# Designing a Minibinder Against a Bacterial Phosphatase

How can a small helical protein cover a surface that is partly oily and partly charged? The target, a protein-tyrosine-phosphatase from a Candidatus Competibacteraceae bacterium, presents aromatic rings alongside arginines, lysines and a short polar stretch. A binder must cover the rings without stranding polar groups away from water.

Target sequence: MFERILVLCTGNICRSPMATAVLHQRLQAKSQPADIRSAGIGAMTSHPAEEPAQALMRARGLDISSHRAQQVNHDLLRWAQLIFVMELYQRDAVLAMDPTLRGKVFLLGHWIGESIPDPYQQEQAAYEKALALIDHALDAWMDKL

Starting binder, 74 residues: DEEKAERLLKKLVSKLKERGVSISLEDLKEIVEVFPYKSPEDRFNILFNFVRIYGPHLSDEEIRELVEDFFKQL

Folding the sequences together gives this model.
Amino acid sequence: MFERILVLCTGNICRSPMATAVLHQRLQAKSQPADIRSAGIGAMTSHPAEEPAQALMRARGLDISSHRAQQVNHDLLRWAQLIFVMELYQRDAVLAMDPTLRGKVFLLGHWIGESIPDPYQQEQAAYEKALALIDHALDAWMDKL
Amino acid sequence: DEEKAERLLKKLVSKLKERGVSISLEDLKEIVEVFPYKSPEDRFNILFNFVRIYGPHLSDEEIRELVEDFFKQL
Repeated sequence: MFERILVLCTGNICRSPMATAVLHQRLQAKSQPADIRSAGIGAMTSHPAEEPAQALMRARGLDISSHRAQQVNHDLLRWAQLIFVMELYQRDAVLAMDPTLRGKVFLLGHWIGESIPDPYQQEQAAYEKALALIDHALDAWMDKL
Repeated sequence: DEEKAERLLKKLVSKLKERGVSISLEDLKEIVEVFPYKSPEDRFNILFNFVRIYGPHLSDEEIRELVEDFFKQL
């Protein structure tokens, strides 16, 4: 049972806030609550999630309006039992901070062989595509969590 | 020594495969390489959680026995 999960992207305003909300909802539906936090490897610290991300979450009955971006740090990395990243360069950045995290850092899209591209400063369709990939990736994770 | 650790890892790979868990020797080597920087408790949890991710069909007791046996022989 994973009880502490950290979800990372770069800015912590697009992908990781959505992924965190969807994962939390899915684990709650399985009666397997976890403490799920998110951060960025180059966070837009204190910024809310981007409006397209908030809109997509509202369409699912999920409210991420209180989210504020935070910079990943060693305390968060040590706190986590499992760390999700969206792209390989983010995994490399995490392991450069602490190489001993090997074994608990995974691409969210690991089982589907996909990265999850950054929709930042792109059209609504880019956010929809990123969310669809997040859903697909999480479908493959749910029997492992 | 290095040869003993690799032999024990190969044995663990084989035991996992018998139980339908596919983890490569290389992945396990990479995990064991971090152990000198971890407490005994952290080493156990790292390996336990890694096996659980690849073998979600195994019970916690089954995984615990495999991991404990590995560390007992190391």

All structures and outcomes here are unverified predictions, computed rather than measured. Each candidate is built from, and compared with, the best design so far, called the parent.

## Candidate 1

In the starting binder, Y37 touches target T100, N49 touches target F2, and I53 and Y54 meet the target's aromatic patch (F2, F106, W111 and W141). With Y37M/N49A/I53L/Y54F, the modelled interface deteriorates sharply. No reliable binding arrangement emerges, so even conservative changes may disturb the fit, though none can be singled out.

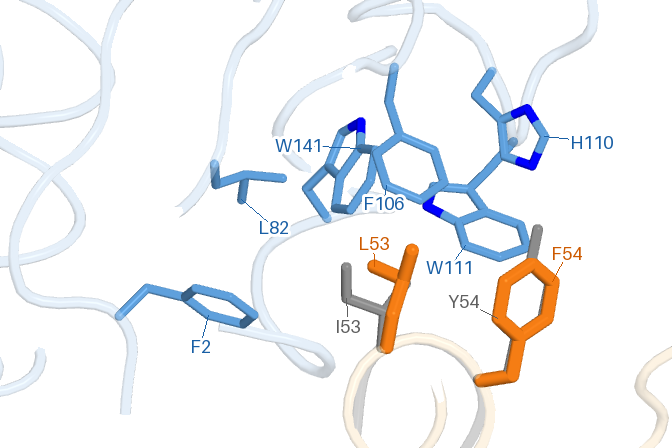
I53L and Y54F, laid onto the parent's pose near target F2, F106, W111 and W141, with old side chains gray, new ones orange and target residues blue. Throughout, dashed lines are the polar contacts of just the one model drawn; some don't hold up in repeat predictions, and the text doesn't count them.

## Candidate 2

E30D/Y37K/N49L/P56I alters the binder's salt bridge to target R102 and its contacts with target T100, F2, D143 and K144. The set is expected to reduce affinity greatly. The binder's placement becomes uncertain, leaving the cause unresolved.

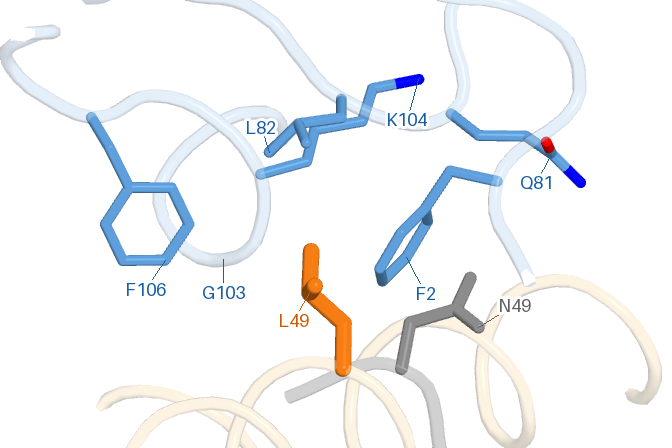
N49L near target F2, Q81 and F106.

## Candidate 3

Binder K38 hydrogen-bonds to target T100, N49 rests against target F2, and R52 grazes target M1, F2 and K144. K38S/N49M/R52M brings a large deterioration in the modelled interface. No dependable pose remains; removing two positive charges might contribute.

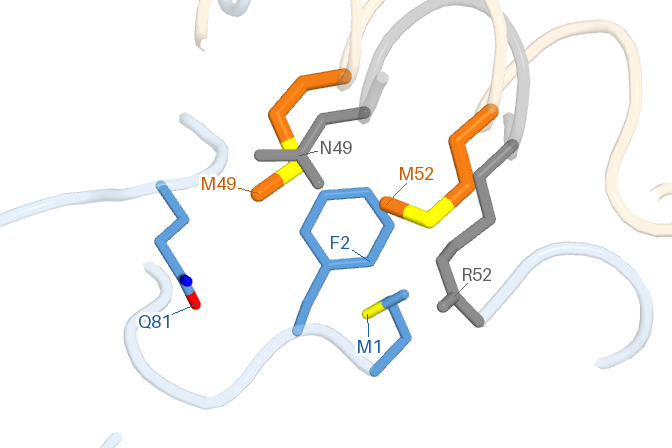
N49M and R52M beside target M1, F2 and Q81.

## Candidate 4

E30R reverses the charge of the binder residue paired with target R102. It is expected to reduce affinity. The model cannot place the binder with certainty, plausibly because two arginines now repel each other.

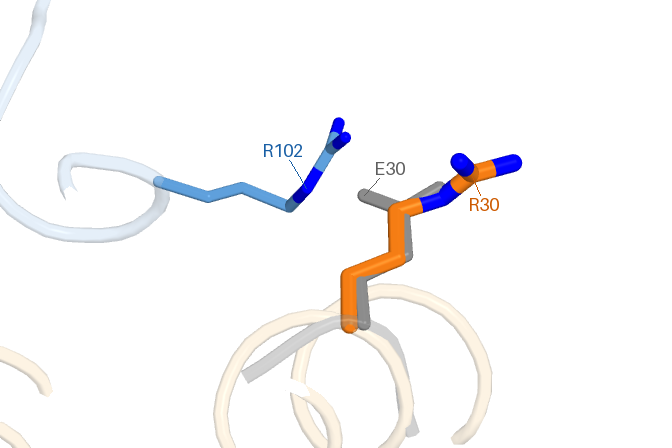
E30R and target R102.

## Candidate 5

Y37M/F50H/I53L/P56R changes the binder's contacts with target T100, the aromatic patch and the D143–K144 edge; F50 lies against target G103 and F106. The modelled interface deteriorates, and the pose is unclear. A polar histidine may suit this oily site poorly, but it is not tested alone.

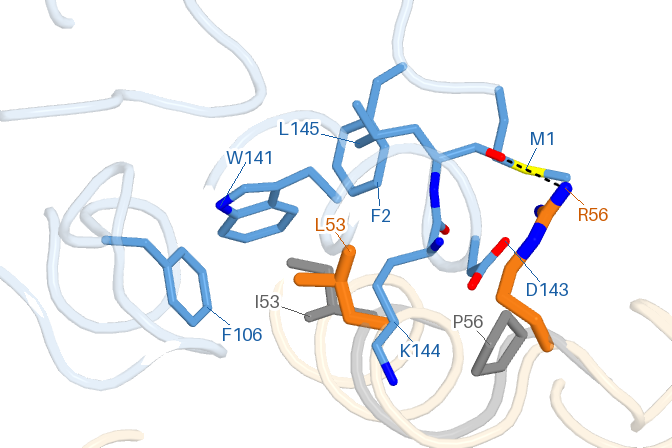
I53L and P56R near target F2, W141, D143 and K144.

## Candidate 6

Y54R replaces the binder ring that lies against target F106 and W111. This change is expected to reduce affinity substantially. No credible complex forms, probably because a flexible, charged chain substitutes poorly for a flat ring among aromatics.

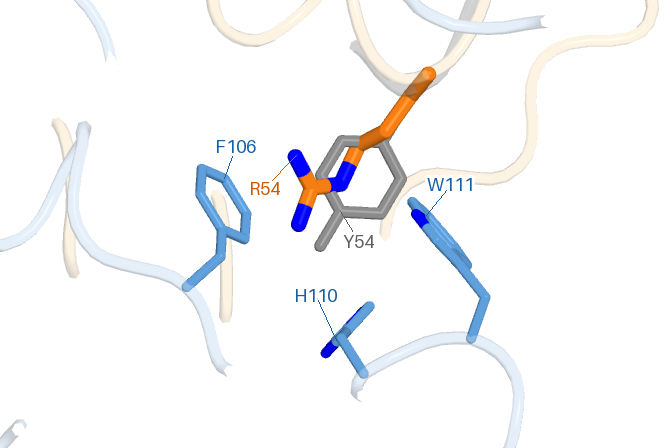
Y54R beside target F106, H110 and W111.

## Candidate 7

E30D/I31A/N49Q changes the binder's partners for target R102, G103 and F2, respectively. The modelled interface deteriorates badly. Without a trustworthy pose, we can only suspect that the shorter side chains at 30 and 31 lose their reach.

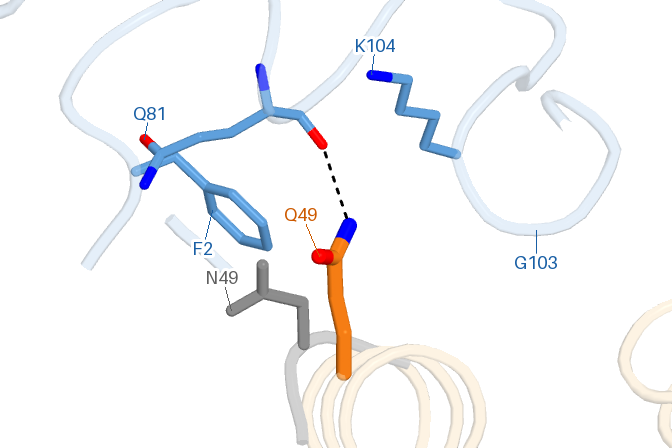
N49Q near target F2, Q81 and K104.

## Candidate 8

Binder V34 touches target T100, while N49, Y54 and P56 line the aromatic patch and its rim. V34Q/N49Y/Y54I/P56Y is expected to reduce affinity steeply. The binder finds no settled position, and the four effects cannot be separated.

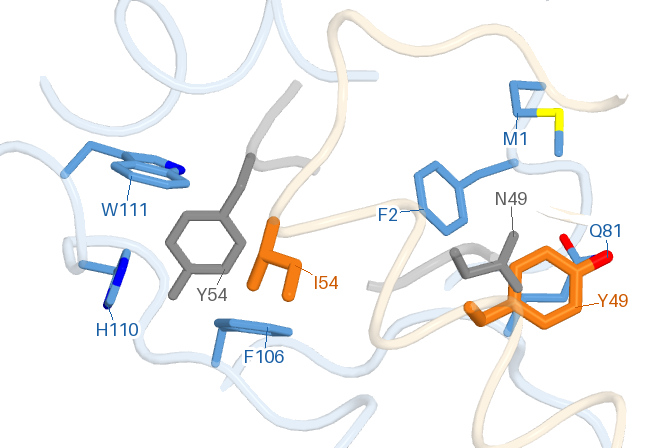
N49Y and Y54I near target F2, F106 and W111.

## Candidate 9

V34Q now stands alone, replacing the valine against target T100. The modelled interface improves greatly, and this candidate becomes the parent. Binder Q34 touches both target P99 and T100, and binder I31 gains contact with target R102. The longer, polar-tipped side chain probably fits this stretch better. Candidate 8 evidently hid a favorable change among unfavorable company.

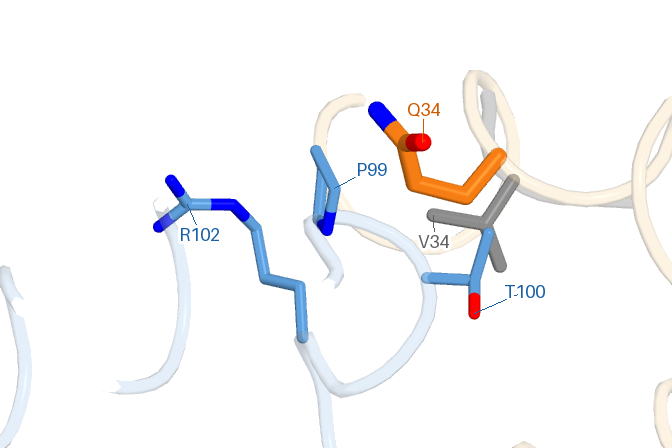
V34Q with target P99, T100 and R102.

## Candidate 10

In the new parent, N49 touches target F2, R52 target M1, and P56 target K144. N49D/R52L/P56V makes the modelled interface deteriorate severely. No convincing pose results; an acid beside a phenyl ring is one possible liability.

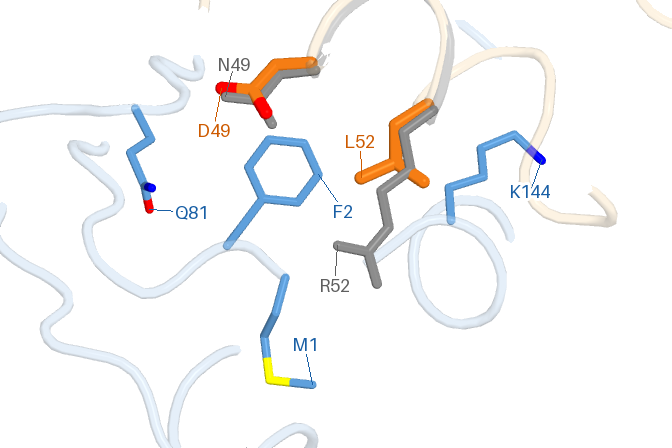
N49D and R52L, laid onto the parent's pose near target M1 and F2.

## Candidate 11

I31A/N49M/R52K/I53L alters the binder's contacts with target R102, G103, M1 and the aromatic patch. Together these changes are expected to reduce affinity markedly, and the pose is again uncertain. Every candidate containing I53L fares poorly, suggesting that branching matters, although other changes always accompany it.

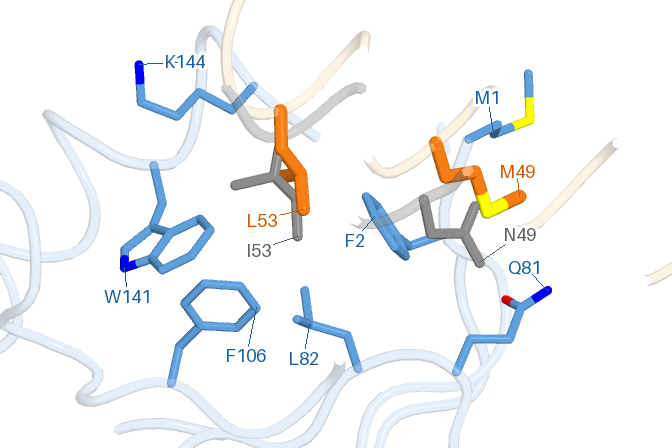
I53L and N49M near target F2, F106 and W141.

## Candidate 12

E2K/E18A/D27E/E30L changes three binder residues without stable target contacts, plus the glutamate paired with target R102. The set is expected to enhance affinity, and all four changes pass into the parent. Binder L30 still rests against R102, perhaps along its hydrocarbon stem, while the other three remain unengaged. The salt bridge from position 30 thus appears dispensable here, but the contacts do not explain the gain.

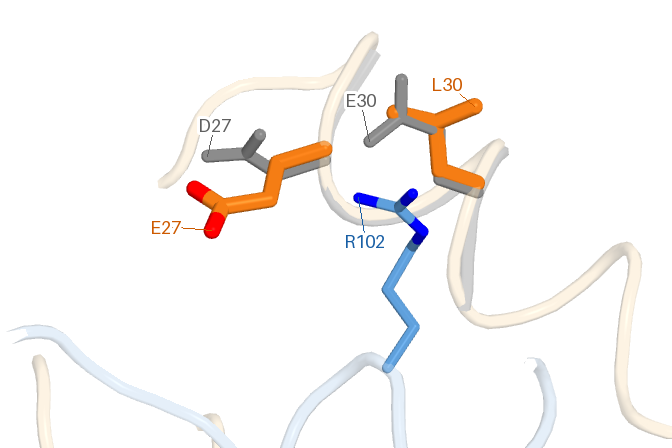
E30L and D27E near target R102.

## Candidate 13

Binder L30, R52 and P56 touch target R102, M1 and K144, respectively. Under L30V/R52N/P56V, the modelled interface deteriorates considerably. No pose is well supported; shortening the side chains at 30 and 52 may sacrifice packing.

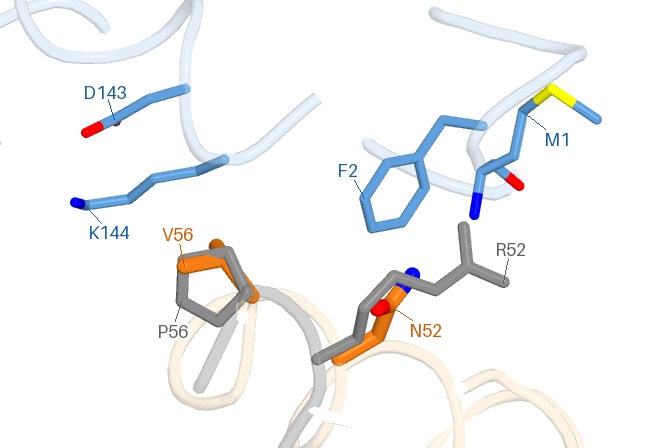
P56V and R52N near target M1, F2 and K144.

## Candidate 14

S24P/Y37K/K38M replaces a binder loop serine with no lasting target contact, a tyrosine that only brushes target T100, and the lysine hydrogen-bonded to T100. The modelled interface improves strongly, giving a new parent. Binder K37 and M38 both press against T100, although the hydrogen bond is gone. Binder E27 now forms salt bridges with target R91 and R102. P24 has no steady contact but might stiffen its loop and help position E27; the credit belongs to the set.

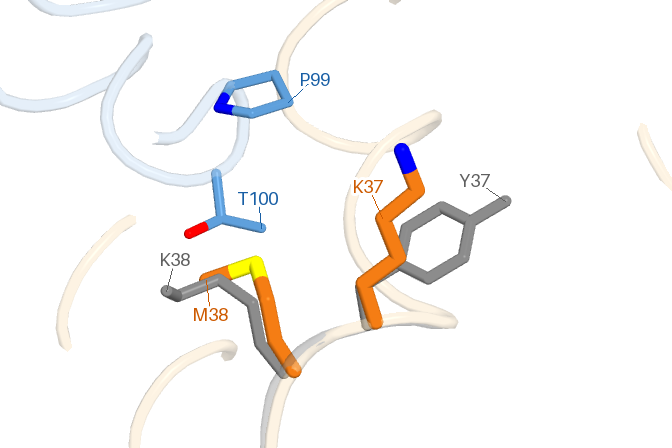
K38M and Y37K beside target P99 and T100.

## Candidate 15

D60Y changes a residue in binder helix 4 that just skims target M1. The modelled interface is essentially unchanged, so the parent stays. Y60 makes no persistent contact, suggesting a peripheral position.

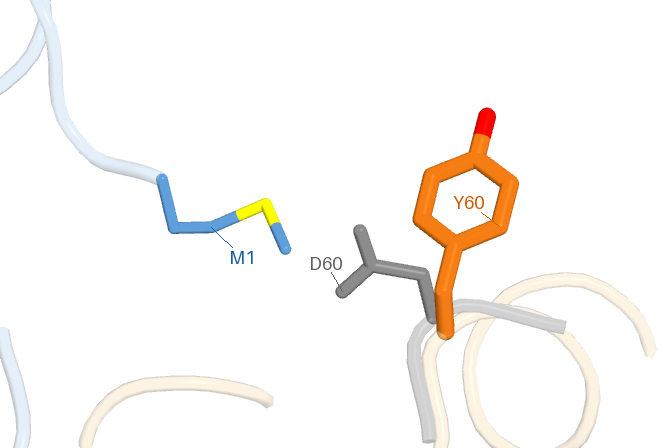
D60Y and target M1.

## Candidate 16

E27M removes the binder carboxylate that bridges target R91 and R102. It is expected to reduce affinity greatly. The pose shifts, and M27 lands against target W141 and K144. Binder Q34 trades target T100 for R102, while binder I31 loses R102 and K37 loses T100. The salt bridges probably help fix the binder's orientation.

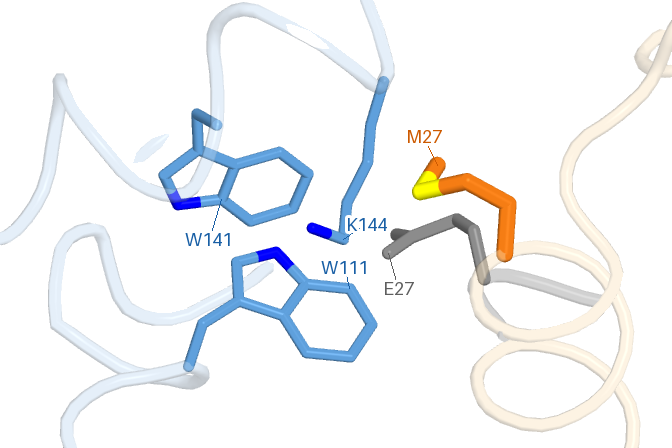
E27M near target W111, W141 and K144, with the parent laid onto the new pose.

## Candidate 17

E27N/K37E/I46V changes the binder's link to both arginines, its lysine on target T100, and the isoleucine against target L101 and G103. The modelled interface deteriorates drastically, with no reliable pose. Losing the charge at 27 is a plausible cause, consistent with candidate 16, though the other changes may contribute.

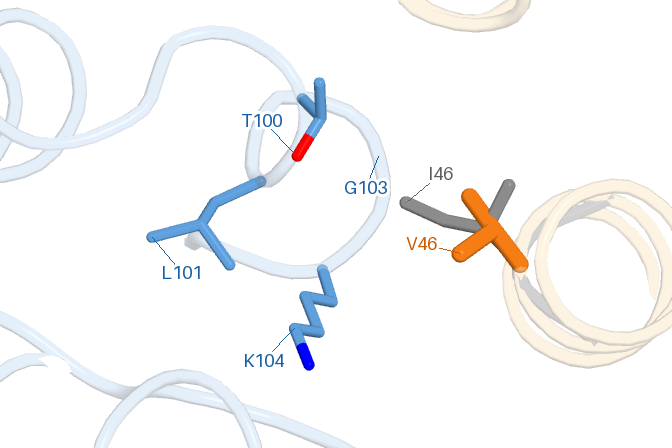
I46V, laid onto the parent's pose near target L101 and G103.

## What this target wants

The best design is candidate 14, carrying E2K/E18A/S24P/D27E/E30L/V34Q/Y37K/K38M. Its interface is predicted with confidence and is greatly improved over the start.

Final binder: DKEKAERLLKKLVSKLKARGVSIPLEELKLIVEQFPKMSPEDRFNILFNFVRIYGPHLSDEEIRELVEDFFKQL

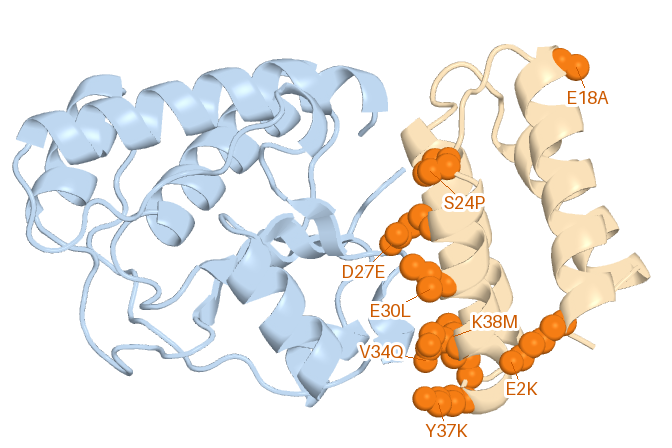
The final complex, with the target pale blue, the binder pale orange and side chains that differ from the start as orange spheres.

On binder helix 2, the predictions favor glutamate at 27 to pair with target R91 and R102, supported by L30 and I31 against R102. They favor glutamine at 34 against target P99 and T100, the only gain traced to a single change. Long, flexible K37 and M38 also suit T100, although they arrive together with P24.

On binder helix 3, the predictions favor the original residues. I46 meets target L101 and G103, while hydrophobic F50, I53 and Y54 cover the aromatic patch, with Y54 also hydrogen-bonding to target H110. At the rim, binder N49 touches target F2, R52 hydrogen-bonds to the backbone of target M1, and P56 meets target K144.

The clearest things to avoid are losing the acid at binder position 27 and placing arginine at 30 or 54. Changes at 31, 46, 49, 50, 52, 53 and 56 also accompany poorer predictions, but only in combinations, so their individual tolerance remains unknown.